# A nanobody against a DUF7684 family protein

The target was a DUF7684 family protein from Parvularcula marina.

Target sequence: MDQLEYFHLPPGGTPPELSCQQPFAAVVVIKADISAEWRRSVSRWLVQSGCLYMMAWGTESSAWDDSVDHANLEAFDYDEIPDEHLVMTTWHDNEPLEDVLWFATNSLEHPVRKIARLILIDISTQERRIEIMNSIARSAD

Starting nanobody, numbered sequentially along the chain: EVQLVESGGGLVQAGGSLRLSCVASGIDISKYAMAWYRQPPGNERDWVATIFGRGTMYADSVKGRFTVSRDNAKNTLYLQMNSLEPEDTATYYCWDFFHRIWGQGTLVTVSS

Predicted structure:
């Protein structure tokens, strides 16, 4: 997984349209206060768009983990989720973002599906592409 | 330093049950995807089960017989193995996807 696609998503904004139907992994970087209602809507979008591995970093990251898990269950009417649609979720509140980015780009594994696409969703009031790209550069080792 | 220590392996007859434990230190396992793998004698390491968030996944060969769980207060991952078959004989390993850390393994031998 050699390429990361960056998307800025301001709080309350509309999630991007993804051009590929392949499964993807997402690093969700949260550096803004957001409503639980909007978090739920973004979580549904992630699941419906084909996310299979979500790594939340930042503000209330555990709530994002829970929200995506719930969206995954909801998509299957709270019945058993088939393995090929089950979203792996993790949350990171005391690790540098560069460690999460290194894992996502170099070591990410899903036990039943190939994940060929990695996206980063930057949830913030101001776009931070340069700051985040510097974190990616620092994670190279 | 992240460490994972498996225990609970042993000799059991086919049809029997065992519960494996993996005690973690240096991480909070509630945050990460954790897995069980197994390595049958003379073979490669095979994925068995993964637990993360609210979800679990299982290899087809163990579905309905094995249950992965965790006790976050004890920082311990479990594998409940029921209806064991001789093909389940292997060294079982606990795995942390994020830190890429294996435990030392615990041997399960299923006799017919």
């Amino acid at each position: 997984m050699d390429q990361l696609e960056y998307f800025h998503l301001p709080p309350g904004g509309t999630p991007p349209e993804l051009s590929c139907q392949q499964p993807f992994a997402a690093v969700v970087v949260i550096k803004a206060d957001i409503s639980a209602e909007w978090r739920r809507s973004v979580s549904r979008w992630l699941v419906q768009s084909g996310c299979l591995y979500m790594m939340a970093w930042g503000t209330e990251s555990s709530a994002w983990d829970d929200s995506v898990d719930h969206a995954n269950l909801e998509a299957f009417d709270y019945d058993e989720i088939p393995d090929e649609h089950l979203v792996m979720t993790t949350w990171h509140d005391n690790e540098p973002l560069e460690d999460v980015l290194w894992f996502a780009t170099n070591s990410l594994e899903h036990p039943v599906r190939k994940i060929a696409r990695l996206i980063l969703i930057d949830i913030s009031t101001q776009e931070r592409r340069i700051e985040i790209m510097n974190s990616i550069a620092r994670s190279a080792d | 330093e992240v460490q994972l220590v498996e225990s609970g392996g042993g000799l059991v007859q086919a049809g029997g049950s065992l519960r494996l434990s993996c005690v973690a230190s240096g991480i909070d396992i509630s945050k990460y995807a954790m897995a069980w793998y197994r390595q049958p004698p003379g073979n490669e390491r095979d994925w068995v089960a993964t637990i993360f968030g609210r979800g679990t996944m299982y290899a087809d060969s163990v579905k309905g017989r094995f249950t992965v769980s965790r006790d976050n207060a004890k920082n311990t991952l479990y594998l409940q193995m029921n209806s064991l078959e001789p093909e389940d004989t292997a060294t079982y390993y606990c795995w942390d996807f994020f830190h890429r850390i294996w435990g030392q393994g615990t041997l399960v031998t299923v006799s017919s």

All structures and outcomes described here were computed, and none was confirmed by experiment.

## CDR1 and CDR2 along the target's strand

In the first round, F52I ranked far lower than the starting design. Phe52, in the binder's CDR2, had rested against the target's Leu86, Val87 and Met88, where a loop runs into a strand. With isoleucine, the complex could not be modelled reliably. Both side chains are hydrophobic, so this patch probably needed the reach and flat face of the ring.

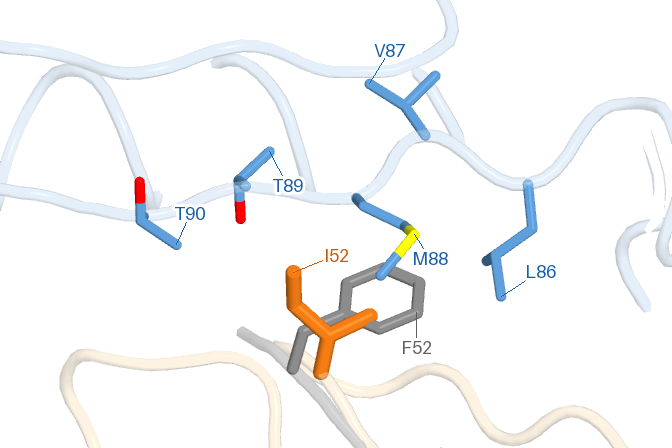
F52I beside target Leu86, Val87 and Met88, with the old side chain gray, the new one orange and target residues blue. Dashes in these pictures mark polar contacts in a single prediction; only those that persist from model to model count as bonds in the text.

The CDR1 mutation Y32N was predicted to impair binding. Tyr32 had lain against the target's His92 and Glu95 and formed a hydrogen bond to the glutamate. Asparagine is also polar but much shorter, and the variant's placement was too uncertain for its contacts to be read.

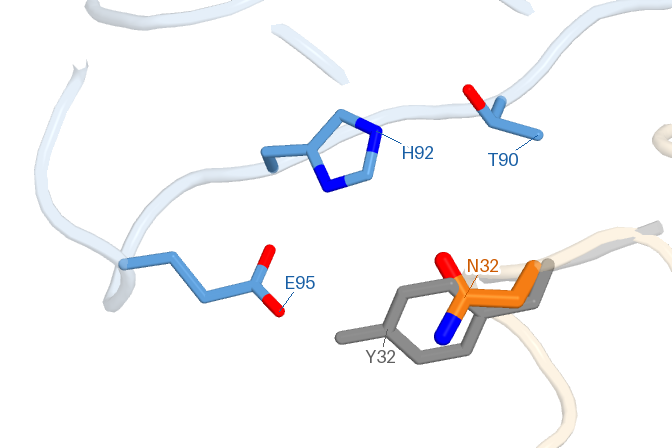
Y32N with target Thr90, His92 and Glu95.

T56F, in CDR2, left the ranking essentially unchanged. Thr56 had only grazed the target's Asp83 and Leu86, and phenylalanine merely brushed Leu86, although the binder's Met57 gained a contact with target Val112. A ring at this edge seemingly found little to cover, and the starting design was retained.

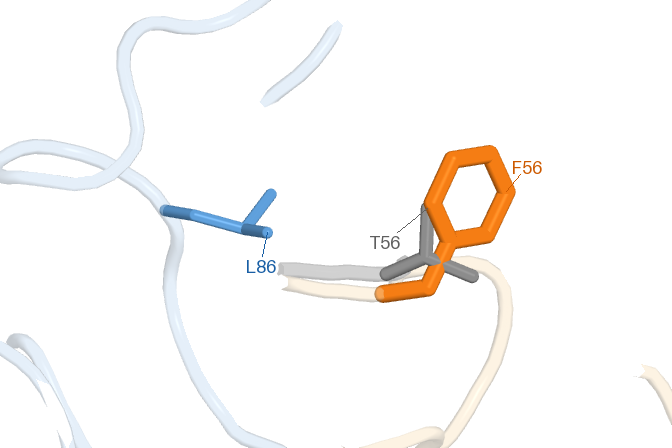
T56F next to target Leu86.

## CDR2 beside the acidic helix

R54F was predicted to improve binding. The binder's Arg54 had contacted the target's Asp69 and made a backbone hydrogen bond to it. Phenylalanine preserved both interactions and also spread across Asp66, His70 and Leu73 of the same helix. Arginine might seem the natural partner for an acidic surface, but it had formed no salt bridge, and broader coverage apparently mattered more than charge. This variant became the best design so far.

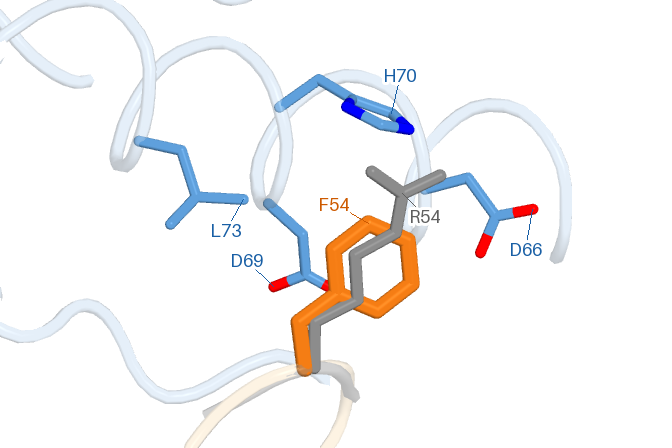
R54F against target Asp66, Asp69, His70 and Leu73.

Next door, G53S ranked far lower. The binder's Gly53 had made only glancing contact with the target's Asp65, Asp69 and Thr89, yet serine left the nanobody without a dependable placement. Glycine may have allowed a close approach, or a backbone turn, that a side chain would disturb.

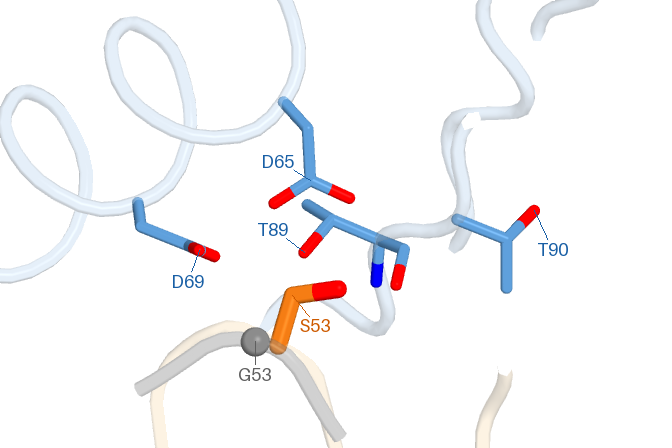
G53S laid onto the earlier design's pose, near target Asp65, Asp69, Thr89 and Thr90.

## CDR3 and the edge of CDR1

The CDR3 mutation F97D ranked higher and was carried forward alongside R54F. Phe97 had contacted the target's Met88 and Glu109 in the starting design, but in the best design so far it only skimmed Phe103. Aspartate settled against Phe103 and formed a hydrogen bond with target Tyr53. The gain plausibly came from exchanging an underused ring for a short polar group with a partner in reach.

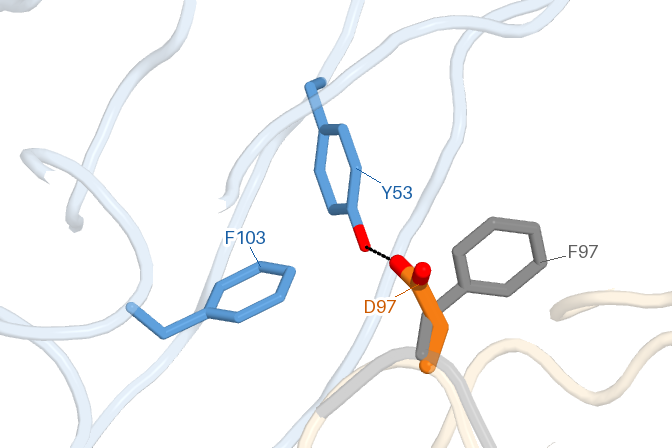
F97D with target Tyr53 and Phe103.

D28H made no appreciable difference to predicted binding and was not kept. Asp28, in CDR1, had lightly touched the target's Trp91, while histidine had no consistent contact. Neither seemed to contribute much from this peripheral position.

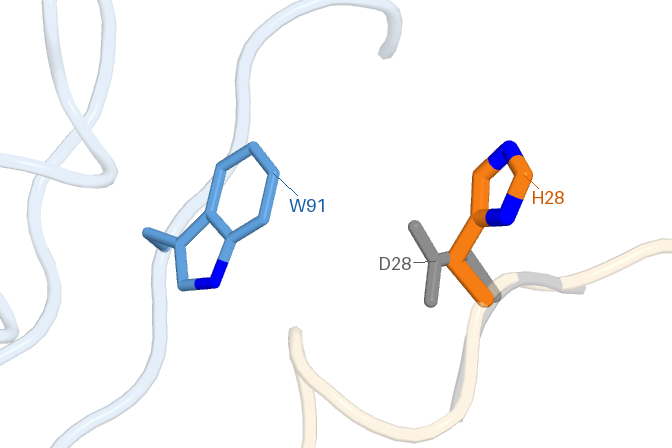
D28H near target Trp91.

## The CDR2 turn

G53K ranked lower than the best design so far. Unlike glycine, lysine formed a salt bridge with the target's Asp66 and lay against Trp91. The binder's Trp47, Thr50 and Phe54 also gained contacts with target Val112, Pro111 and Ile81, respectively. However, the binder's Lys31 lost its backbone hydrogen bond to Trp91, and Phe54 lost both its contact with Asp66 and its backbone hydrogen bond to Asp69.

Accommodating a side chain appeared to shift the nanobody at a cost the new contacts did not repay. Size alone could not explain the results here, since the smaller serine had fared worse still.

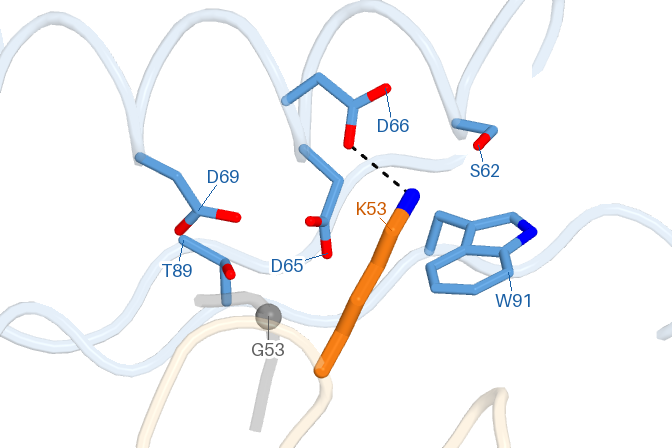
G53K among target Asp65, Asp66, Asp69, Thr89 and Trp91.

Predicted binding also weakened with F54N. Asparagine retained the backbone hydrogen bond to the target's Asp69 but gave up the ring's packing along Asp66, Asp69, His70 and Leu73. Because arginine, phenylalanine and asparagine all made that bond, the advantage of Phe54 most likely lay in the helical surface it covered.

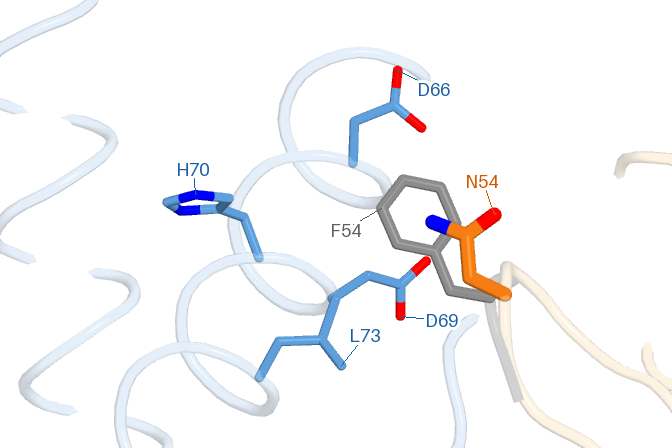
F54N opposite target Asp66, Asp69, His70 and Leu73.

## CDR1 and CDR3 around Trp91 and His92

K31F was predicted to impair binding severely. Lys31, in CDR1, had lain against the target's Trp91, hydrogen-bonded to it backbone to backbone, and formed a salt bridge with Asp93. Phenylalanine still touched both residues but made neither polar interaction. Lysine's hydrocarbon stem and charged tip seemed well matched to an aromatic residue with an acid nearby, although the effects of the two lost bonds could not be separated.

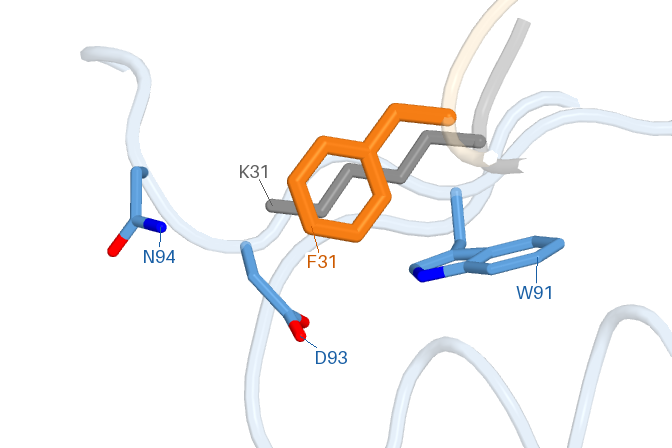
K31F beside target Trp91, Asp93 and Asn94.

In CDR3, F98L ranked far lower. Phe98 had nestled among the target's His92, Glu95, Asp99, Val100 and Phe103, spanning a strand, a loop and a helix. Leucine reached only His92 and Phe103, suggesting that a smaller aliphatic side chain left the site underfilled.

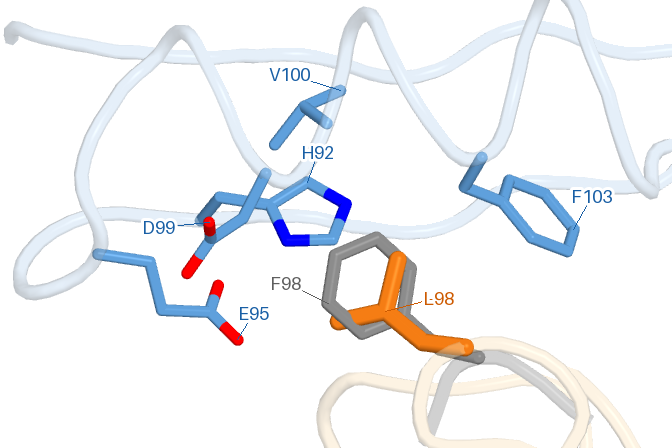
F98L among target His92, Glu95, Asp99, Val100 and Phe103.

With S30R, in CDR1, the design ranked higher. Ser30 had made a backbone hydrogen bond to the target's Trp91, whereas arginine only grazed that residue, so the contacts did not explain the gain. Longer-range attraction to the acidic target was one untested possibility. The mutation joined R54F and F97D in the best design so far.

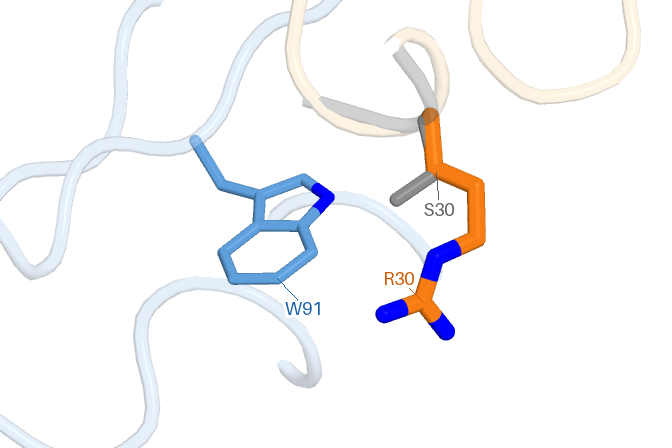
S30R next to target Trp91.

Y32K was predicted to impair binding. Lysine stayed against the target's His92 and replaced tyrosine's hydrogen bond to Glu95 with a salt bridge, but it no longer packed against that glutamate. Together with the asparagine result, this suggested that a polar group alone could not substitute for the ring of Tyr32.

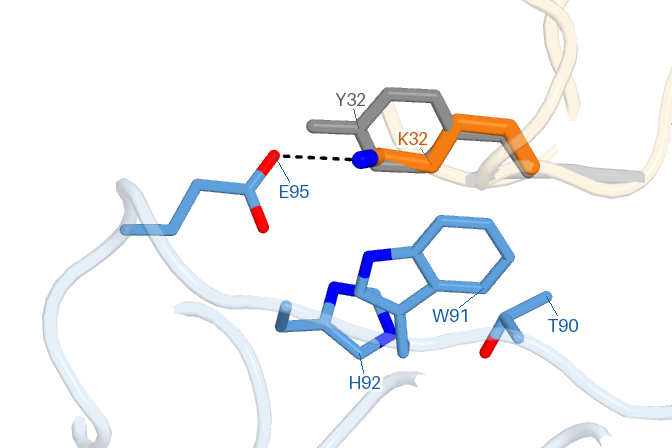
Y32K with target Thr90, Trp91, His92 and Glu95.

F98L, tried again with Arg30 in place, once more ranked far lower. Of the target residues surrounding the original ring, leucine now contacted only Phe103, having lost His92 as well. The penalty thus held in both backgrounds.

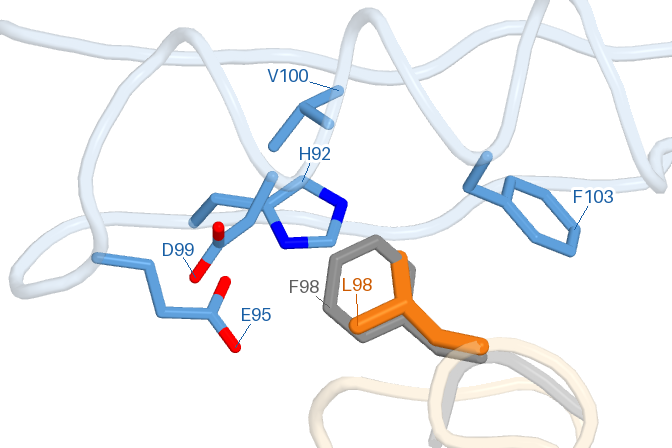
F98L in the Arg30 design, with target His92, Glu95, Asp99, Val100 and Phe103.

F98W brought a large drop in predicted binding. Tryptophan touched the same target residues as phenylalanine, but the binder's neighbouring Asp97 lost its contact with Phe103. The larger ring may have crowded the site, though the contacts only partly explained so steep a fall. With leucine apparently too small, the site seemed to select for shape as well as hydrophobicity.

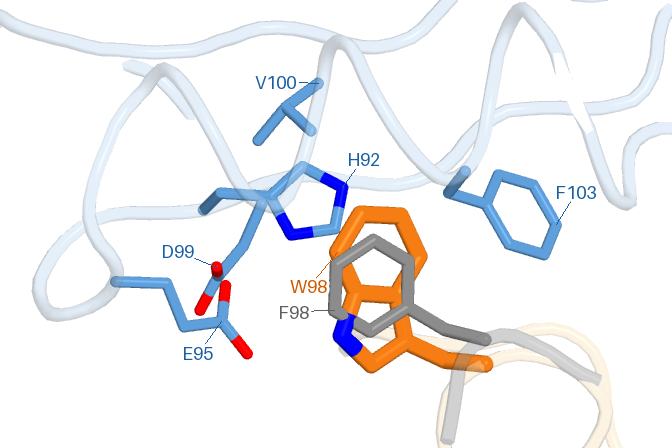
F98W among target His92, Glu95, Asp99, Val100 and Phe103.

## The assembled interface

The best design overall carried S30R, R54F and F97D. It ranked far higher than the starting nanobody, and its interface was predicted with confidence.

Final sequence: EVQLVESGGGLVQAGGSLRLSCVASGIDIRKYAMAWYRQPPGNERDWVATIFGFGTMYADSVKGRFTVSRDNAKNTLYLQMNSLEPEDTATYYCWDDFHRIWGQGTLVTVSS

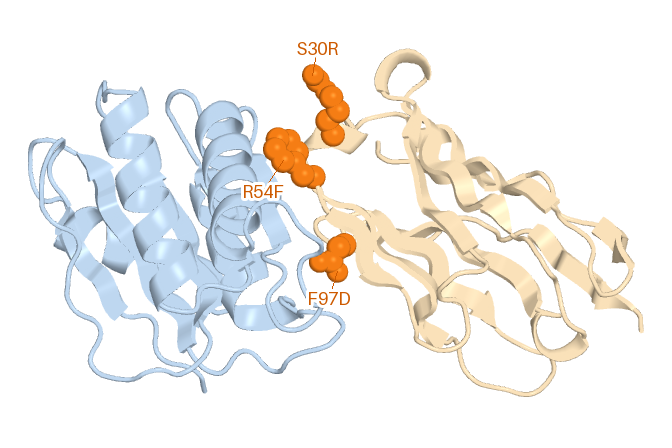
The whole final complex, with the target pale blue, the binder pale orange and the side chains that differ from the start as orange spheres.

## What the target asked of a binder

The predictions favored well-fitted aromatic rings: the binder's Phe52 against target Leu86 to Met88, Phe54 along the helix from Asp66 to Leu73, Tyr32 against His92 and Glu95, and Phe98 between His92 and Phe103. They also favored Lys31 pairing with target Trp91 and Asp93, a short hydrogen-bond acceptor at binder position 97 facing target Tyr53, glycine at 53 and, for unclear reasons, arginine at 30. Binder positions 28 and 56 tolerated the substitutions tried.

Other contacts in the final model went untested. The binder's Trp47 and Met57 met the target loop around Pro111, Met57 also lay against Asp83, Leu86 and Met88, Lys63 formed a salt bridge with Asp83, and Arg100 touched Ser107.

The predictions argued against replacing the fitted rings with aliphatic or polar side chains, enlarging Phe98, putting a ring in place of Lys31, or adding a side chain at binder position 53. Even on this acidic target, a new salt bridge was not favored when it came at the expense of ring packing or backbone hydrogen bonds.